The starting design is a 93-residue minibinder against an RNA pseudouridylate synthase from Schleiferilactobacillus.

Target: MRAQLQAWRIPKKWIHFLRIERAVQVNGGYRSMHEMMRAGETVTLQFRNVEAAAQDYPGTEASRLSLCHDDPDVLVVDKPAGEKMHPNQVGEGGTLMNDAASYLRAQGAAAEMVHRLDQATSGAVLIAKNPLVVPLLNRQLAVKALHREYLAVVPATPVLPDQGHFTGPILHSPTDVRRRVVDEKNGQAADTEFRVLARSPRGQLLLLTLHSGRTHQIRVHLAHAGLPILGDPLYGPDADHVPADGMLLHAWRLTWETPLGFGRQTAVAPVPERFYATGFFPM

Starting design: MPRKPRIDILIAFVIDEDGNPKRFTIQRNINAPDPRWYAFIFYKRPGSDEEVDLEVLGVREERRDDDYSDLIVRYRDPDGNIEENRFRFRRDR

Backbone model:
Amino acid sequence: MRAQLQAWRIPKKWIHFLRIERAVQVNGGYRSMHEMMRAGETVTLQFRNVEAAAQDYPGTEASRLSLCHDDPDVLVVDKPAGEKMHPNQVGEGGTLMNDAASYLRAQGAAAEMVHRLDQATSGAVLIAKNPLVVPLLNRQLAVKALHREYLAVVPATPVLPDQGHFTGPILHSPTDVRRRVVDEKNGQAADTEFRVLARSPRGQLLLLTLHSGRTHQIRVHLAHAGLPILGDPLYGPDADHVPADGMLLHAWRLTWETPLGFGRQTAVAPVPERFYATGFFPM
Amino acid sequence: MPRKPRIDILIAFVIDEDGNPKRFTIQRNINAPDPRWYAFIFYKRPGSDEEVDLEVLGVREERRDDDYSDLIVRYRDPDGNIEENRFRFRRDR
Repeated sequence: MRAQLQAWRIPKKWIHFLRIERAVQVNGGYRSMHEMMRAGETVTLQFRNVEAAAQDYPGTEASRLSLCHDDPDVLVVDKPAGEKMHPNQVGEGGTLMNDAASYLRAQGAAAEMVHRLDQATSGAVLIAKNPLVVPLLNRQLAVKALHREYLAVVPATPVLPDQGHFTGPILHSPTDVRRRVVDEKNGQAADTEFRVLARSPRGQLLLLTLHSGRTHQIRVHLAHAGLPILGDPLYGPDADHVPADGMLLHAWRLTWETPLGFGRQTAVAPVPERFYATGFFPM
Repeated sequence: MPRKPRIDILIAFVIDEDGNPKRFTIQRNINAPDPRWYAFIFYKRPGSDEEVDLEVLGVREERRDDDYSDLIVRYRDPDGNIEENRFRFRRDR
């Protein structure tokens, strides 16, 4: 049992708390951790009065959600491009987190943000259903056990190698509060792995895997390489003339270890229709 | 503004005779206007890399004494049979 608790990446503070309060119980009695997991027995972990990490979001319409995955621990939703992740003002509704909170309230769950997508990015967003799941998934992000894969379309030139990494450190732009830049001296470490899935005169289709999660990371790395994502409303060459929902960046697939479990989970957000005009995907 | 959720959570693992784990998550938002227990169940089949949900039919609390309640989860097992499991929950004083 102790090895299983460490494989789940349970915070050290929680393990200490469990033992002191006798929250670990076996068949209604207390046992040491190494005595757990016998066939025909029940093992119980109690956590009392756990504060949620996020504020409750005023609910709107759960029917607007496109669900990719729904299990005891998490909800995965397909965010449309151009939709805000969460409210910026008190009482604001109509964001992804508002709709998710409305949906989860019917299950007795709260919507807890684990990661976010940019407003212009579409695709899979993982939302924790209770406060215990948040730190477990954050640990998986930190040790790269939670895998985040994106699809992007960039210009045809310059031609990328078949695979590689963008590792330029990322910093807030000193001249534009909306932007990030690569800054080798003062930036925070970042790593975006890529593989070219297809090339045509219209562009290069990339599969991207995040090994870190800096704001605008994929967009900044690609723009710095001279390959701003097609339709990017902030980093592209024609930013003021592109629609807010036209960027060809999509959070395609999430894979994670089941929190406090024994398996793995996968969720896919389908390739959105706006990608079909590129010719890289069958009609 | 509504108070932040504060959650009581019980995680229970029940190992069947074949060694297959069921993981129960039983939770309650203490700050809800009507604090109710909800339950969720993961089950891992042998040879599968994924866990699946089992259908929860209801959760009830039965007071045992000054310190403890039993949480009873009624659910449909992987074979379609209706089952109950009982878990001891230590209440705050």

The binder's first strand pairs with the target strand around Val43 to Val50, while neighbouring strands cover target Pro72, Asp73, Leu260 and Phe262. All structures and binding effects here come from computation, not experiment. Each candidate makes substitutions in the parent, the best binder so far.

Binder Ile15, in the first strand, rests against target Met37 and Ala39. Does I15V leave predicted binding intact?

Result: Yes, essentially untouched, and the parent stays. Valine loses Met37 but keeps Ala39 and the backbone pairing, which may be enough here.

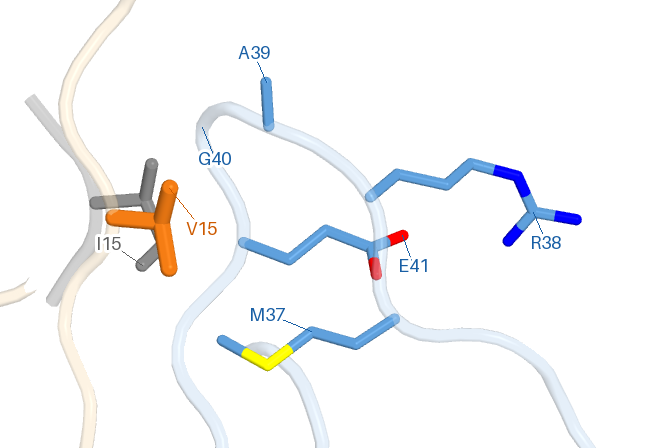
I15V near target Met37 and Ala39, with the old side chain gray, the new one orange and target residues blue. Here and below, any dashes link polar atoms that lie close in one sampled model; the description keeps to bonds found in a majority of the models.

Binder Asp53, in the fourth strand, lies against target Pro72. Before I order D53T, does it hurt binding?

Result: No, it is predicted to help, and D53T is carried forward. Threonine touches the same proline; removing a negative charge near target Asp71 and Asp73 plausibly eases repulsion.

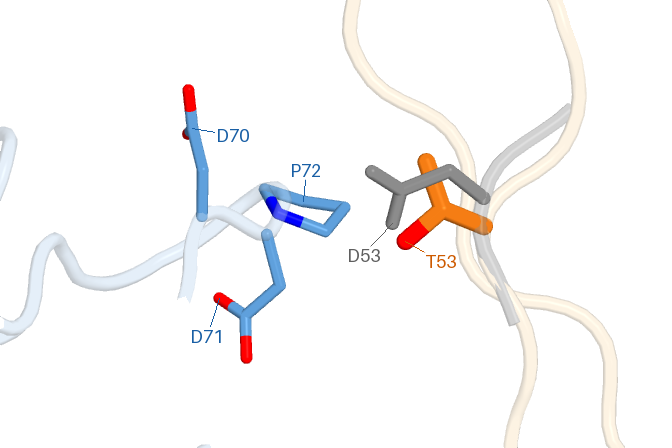
D53T beside target Asp70, Asp71 and Pro72.

Binder loop residue Lys4 touches target Glu51, and first-strand Asp8 hydrogen-bonds to the backbone of target Asn49. True or false: K4L with D8I would cost some binding.

Result: True, predicted binding falls, so the parent stays. Leu4 shifts to target Ala54 and Gln55, while Ile8 makes little contact. Losing either polar side chain could be responsible.

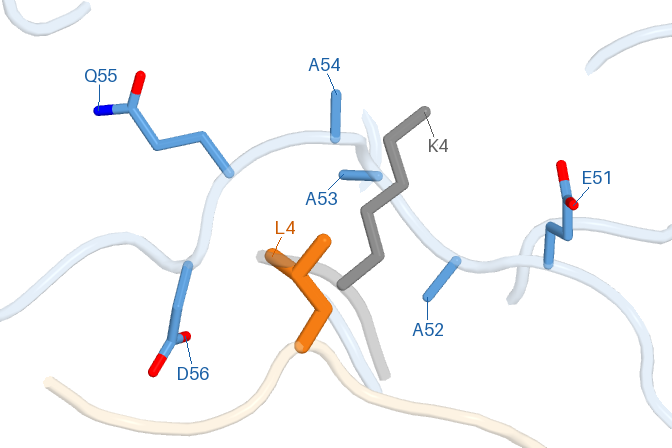
K4L beside target Glu51 through Asp56.

Binder Phe89, in the seventh strand, covers target Gln46 and Arg48. Does binding survive F89R?

Result: Yes, the prediction hardly moves, and the parent stays. Arginine only grazes Gln46, suggesting that the ring's packing adds little.

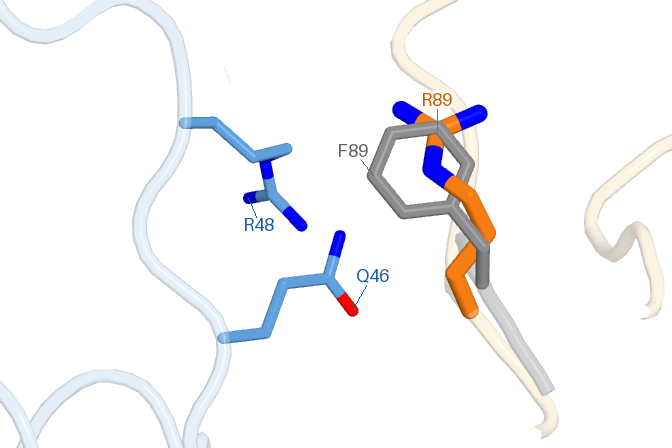
F89R with target Gln46 and Arg48.

Binder Leu10, in the first strand, touches target Thr44, while third-strand Phe42 covers target Asp71, Pro72, Asp73 and Thr258. Before ordering L10E with F42P, should I expect weaker binding?

Result: Yes, modelled binding suffers, and neither is kept. Glu10 touches target Thr44 and Gln46, but Pro42 retains only Pro72. Proline lacks the backbone hydrogen used in strand pairing, making it a likely, though unproven, cause.

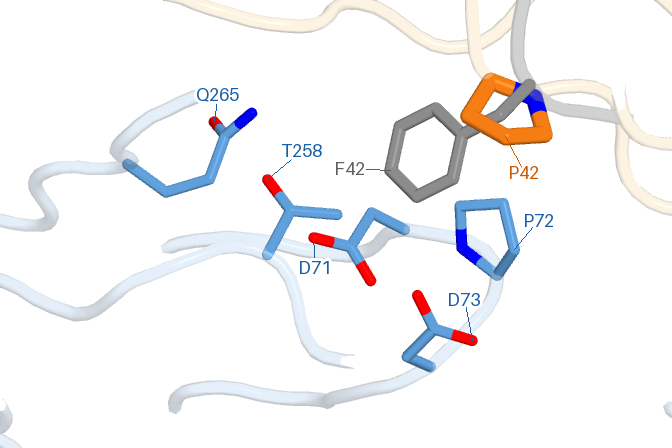
F42P with target Asp71, Pro72, Asp73 and Thr258.

Binder loop residue Pro5 pairs with target Ala52, and first-strand Phe13 nestles against target Trp8, Val43 and Leu260. True or false: P5I with F13I would weaken binding.

Result: False; predicted binding is retained, and the parent stays. Both backbone pairings persist, Ile5 adds target Ala110, and Ile13 meets target Trp8 and Phe262. Another hydrophobic side chain can apparently serve at position 13.

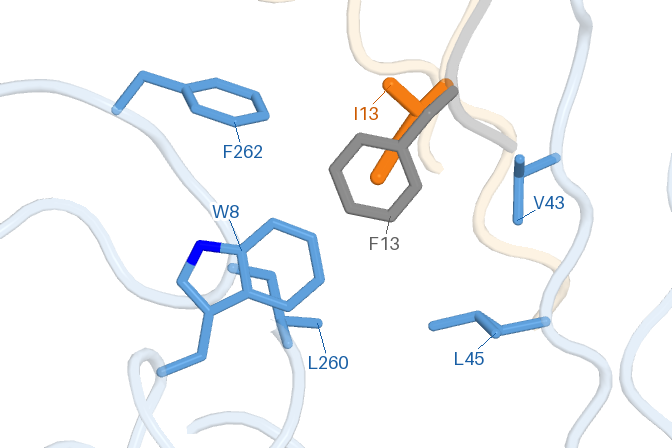
F13I among target Trp8, Val43, Leu260 and Phe262.

Near Phe13's hydrophobic patch, binder Arg23 in the second strand forms a salt bridge with target Asp73 and hydrogen-bonds to the target backbone at Pro259 and Leu260. Does F13M with R23Y leave binding intact?

Result: No, predicted binding is severely impaired, and the pair is dropped. The candidate cannot be placed reliably on the target, so no new contacts explain the loss.

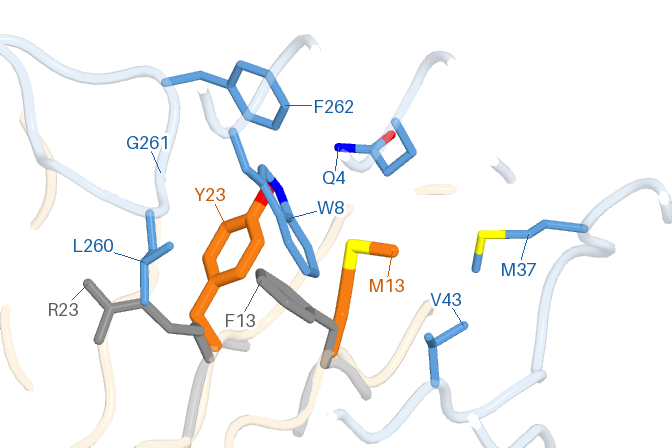
F13M and R23Y with target Trp8, Val43, Leu260 and Phe262.

Binder Phe42 covers the target's Pro72 patch, while binder loop residue Glu51 hydrogen-bonds to target Thr258 and the backbone of Phe262 and Gly263. Before F42L with E51P goes on order, does the pair hurt binding?

Result: No, computed binding improves, and both join the parent. Leu42 touches target Pro72 and Phe262, and Pro51 meets target Thr258, Phe262 and Gln265. Nonpolar packing around Phe262 or a stiffer loop may help, but neither substitution can be credited alone.

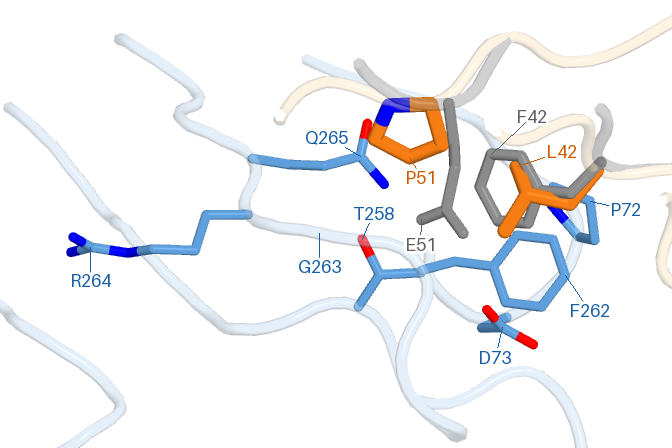
F42L and E51P around target Pro72, Thr258, Phe262 and Gln265.

At the binder's tail, Asp92 forms a salt bridge with target Arg48; Arg93 forms one with target Glu21 but also sits near the like-charged Arg48. True or false: D92S with R93E would cost binding.

Result: False; modelled binding holds, and the parent stays. Ser92 only brushes Arg48 and Glu93 has no lasting contact, so these salt bridges seem dispensable.

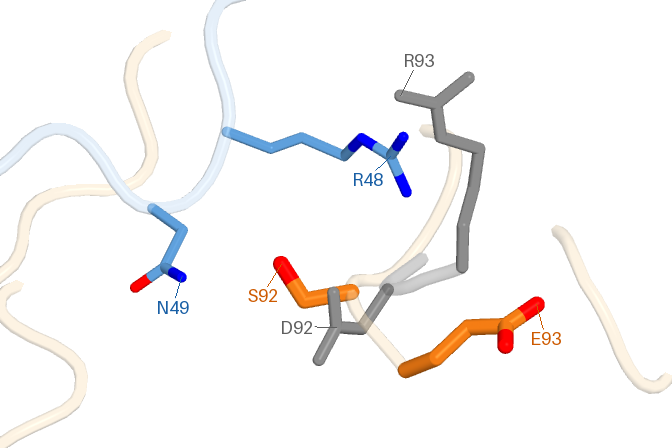
D92S and R93E near target Arg48 and Asn49, with the old binder overlaid on the new pose.

Binder Asn29, in the second strand, scarcely reaches target Gly108. Does N29S preserve binding?

Result: Yes, predicted binding is about the same, and the parent stays. Serine is similarly peripheral, which probably explains the tolerance.

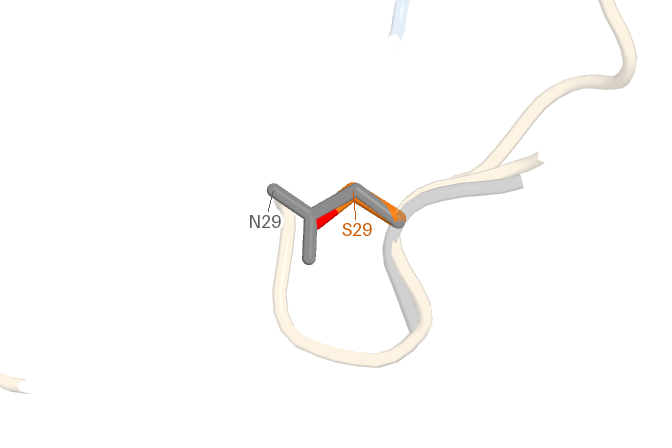
N29S, with no target residue close enough to draw.

Binder Arg23 still engages target Asp73 and the Pro259 backbone, lying against Leu260 and Phe262. Before I order R23Y alone, does it hurt binding?

Result: Yes, predicted binding suffers, so arginine stays. Tyrosine keeps that packing, adds target Pro72 and hydrogen-bonds to Asp73, but apparently cannot replace the salt bridge and backbone bond. The steeper fall with F13M hints that methionine also did harm, although that parent differed.

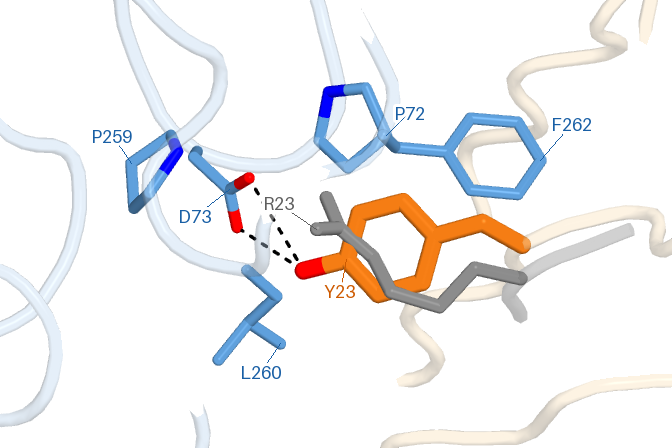
R23Y among target Pro72, Asp73, Pro259, Leu260 and Phe262.

In the binder's first strand, Ile7 pairs with target Asn49 and Val50, and Ile11 tucks against target Trp14 and Leu260. True or false: I7V with I11R would weaken binding.

Result: True, the predicted loss is large, and neither is kept. Backbone pairing persists, Val7 touches target Val50 and Pro131, and Arg11 trades Trp14 for a salt bridge with target Asp73. Placing a charge in this hydrophobic site probably costs more than the bridge repays, though I11R is not tested alone.

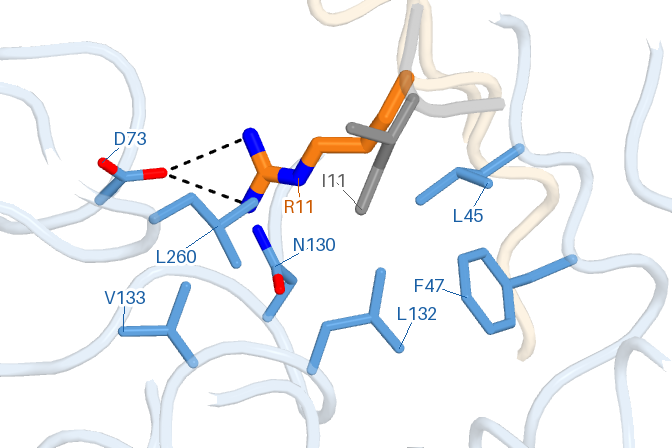
I11R among target Leu45, Phe47, Asp73, Leu132 and Leu260.

Binder Asp8 bonds to the backbone of target Asn49, and seventh-strand Arg90 uses its own backbone to bond to target Gln46. Does D8I with R90Y leave binding intact?

Result: Yes, computed binding is essentially unchanged, and the parent stays. Ile8 meets target Arg48, while Tyr90 adds contacts with target Gln25 and Gly28. This points toward K4L in the earlier loss, unless tyrosine is compensating here.

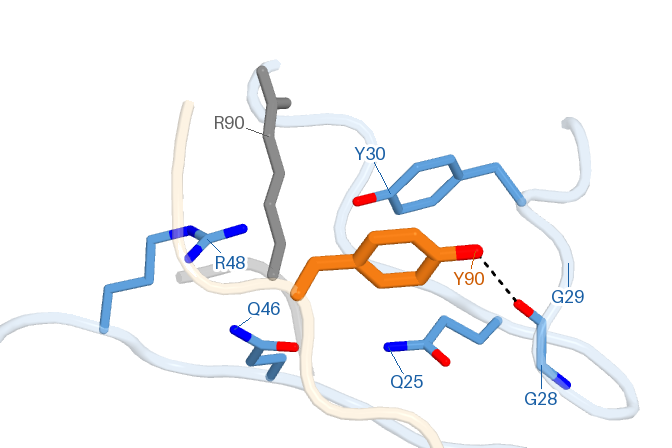
R90Y near target Gln25, Gly28, Gln46 and Arg48.

Binder Ile7 holds target Asn49 and Val50 through its backbone, and third-strand Tyr38 lies across target Ala106 to Gly108. Before ordering I7Y with Y38I, should I expect binding to suffer?

Result: No, it is predicted to improve, and both are carried forward. Tyr7 keeps the pairing and reaches target Ala110 and Pro131, while Ile38 retains only Gly108. The new ring packing is a plausible reason, but the two effects are not separated.

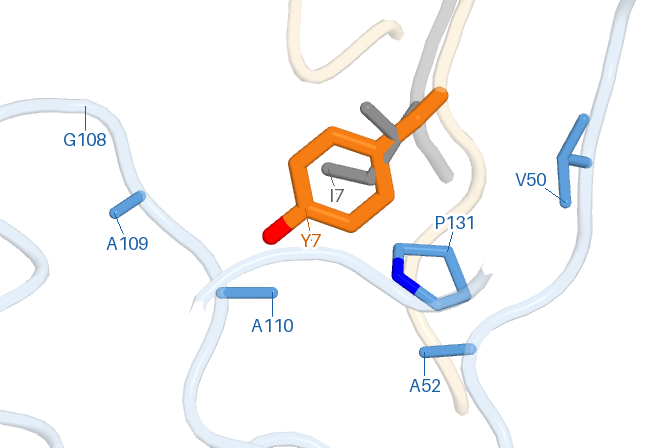
I7Y near target Val50, Ala110 and Pro131.

Binder Pro21, in the second strand, touches target Phe262, and binder Phe89 touches target Gln46. True or false: P21T with F89W would cost binding.

Result: False; predicted binding is retained, and the parent stays. Each new residue keeps the same partner, suggesting that neither site is very selective.

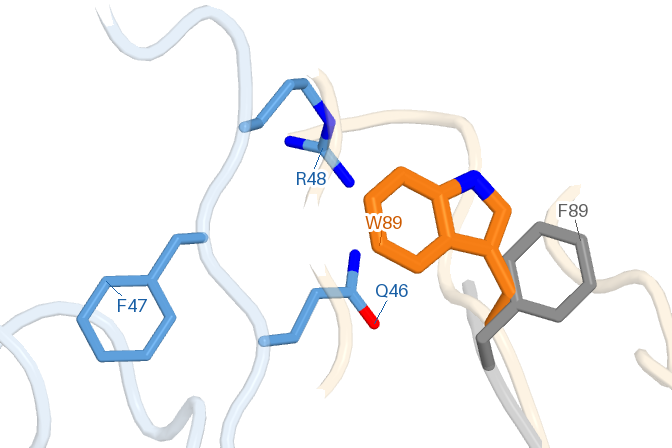
F89W beside target Gln46, Phe47 and Arg48.

Binder Pro21 and Leu42 both meet target Phe262, and Leu42 also touches target Pro72. Does binding survive P21T with L42Y?

Result: Yes, with little predicted change, so the parent stays. Thr21 keeps its contact, and Tyr42 adds hydrogen bonds to target Asp71 and Gln265, which may only repay the cost of displacing water.

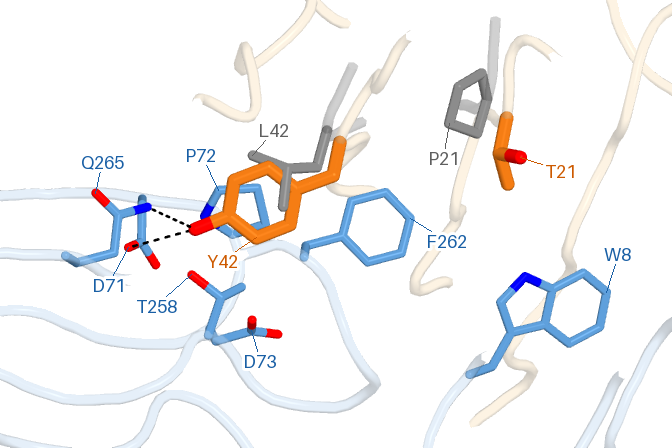
P21T and L42Y with target Asp71, Pro72, Phe262 and Gln265.

Binder Leu10 rests on target Thr44 and Gln46, while binder loop residue Glu17 grazes target Ala39. Before I order L10H with E17W, does the pair hurt binding?

Result: No, it is essentially neutral in the prediction, and the parent stays. His10 keeps both partners, and Trp17 covers target Gln4, Met37 and Ala39. The contacts do not explain why this extra packing brings no gain.

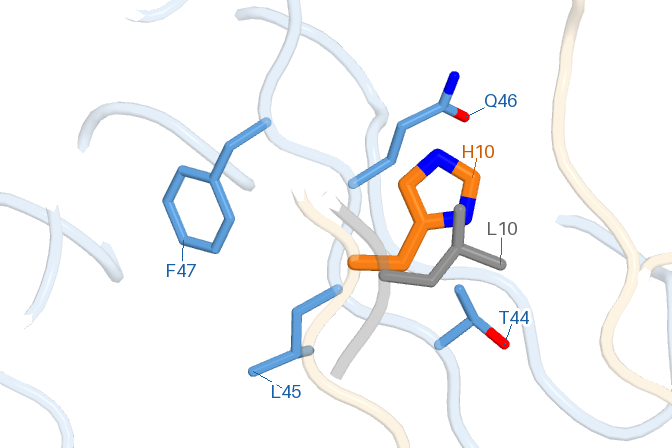
L10H beside target Thr44 through Phe47.

The best design carries I7Y, Y38I, F42L, E51P and D53T, and is predicted to bind far better than the start, with a confidently modelled interface.

Final design: MPRKPRYDILIAFVIDEDGNPKRFTIQRNINAPDPRWIAFILYKRPGSDEPVTLEVLGVREERRDDDYSDLIVRYRDPDGNIEENRFRFRRDR

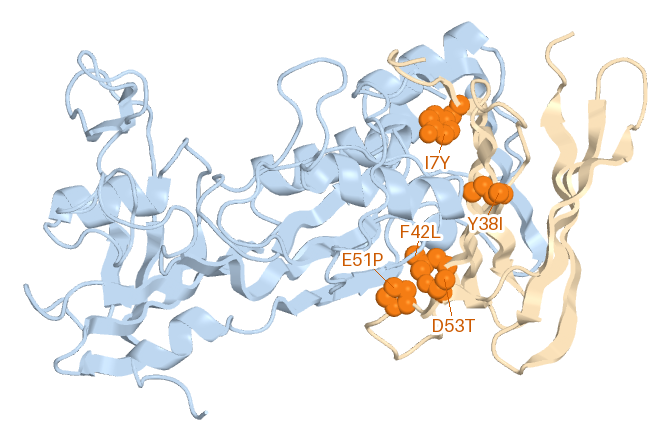
The final complex, with the target pale blue, the binder pale orange and side chains that differ from the start as orange spheres.

The predictions favor a binder whose first strand and preceding loop pair with the target backbone from Gly40 to Ala52. Binder positions 9, 11 and 13 supply hydrophobic side chains facing target Leu132, Leu260 and Phe262, and binder Arg23 supplies a salt bridge to target Asp73. Near target Pro72, neutral threonine is preferred to aspartate at binder position 53. Binder Leu42 with Pro51, and Tyr7 with Ile38, are favored as pairs, packing around target Phe262 and near target Gly108 and Pro131, respectively.

Binder positions 15, 21, 29, 89 and the tail appear tolerant. The predictions argue against trading Arg23 for tyrosine and, less certainly because the substitutions come in pairs, against a charge at position 11, proline at position 42 or leucine in place of Lys4.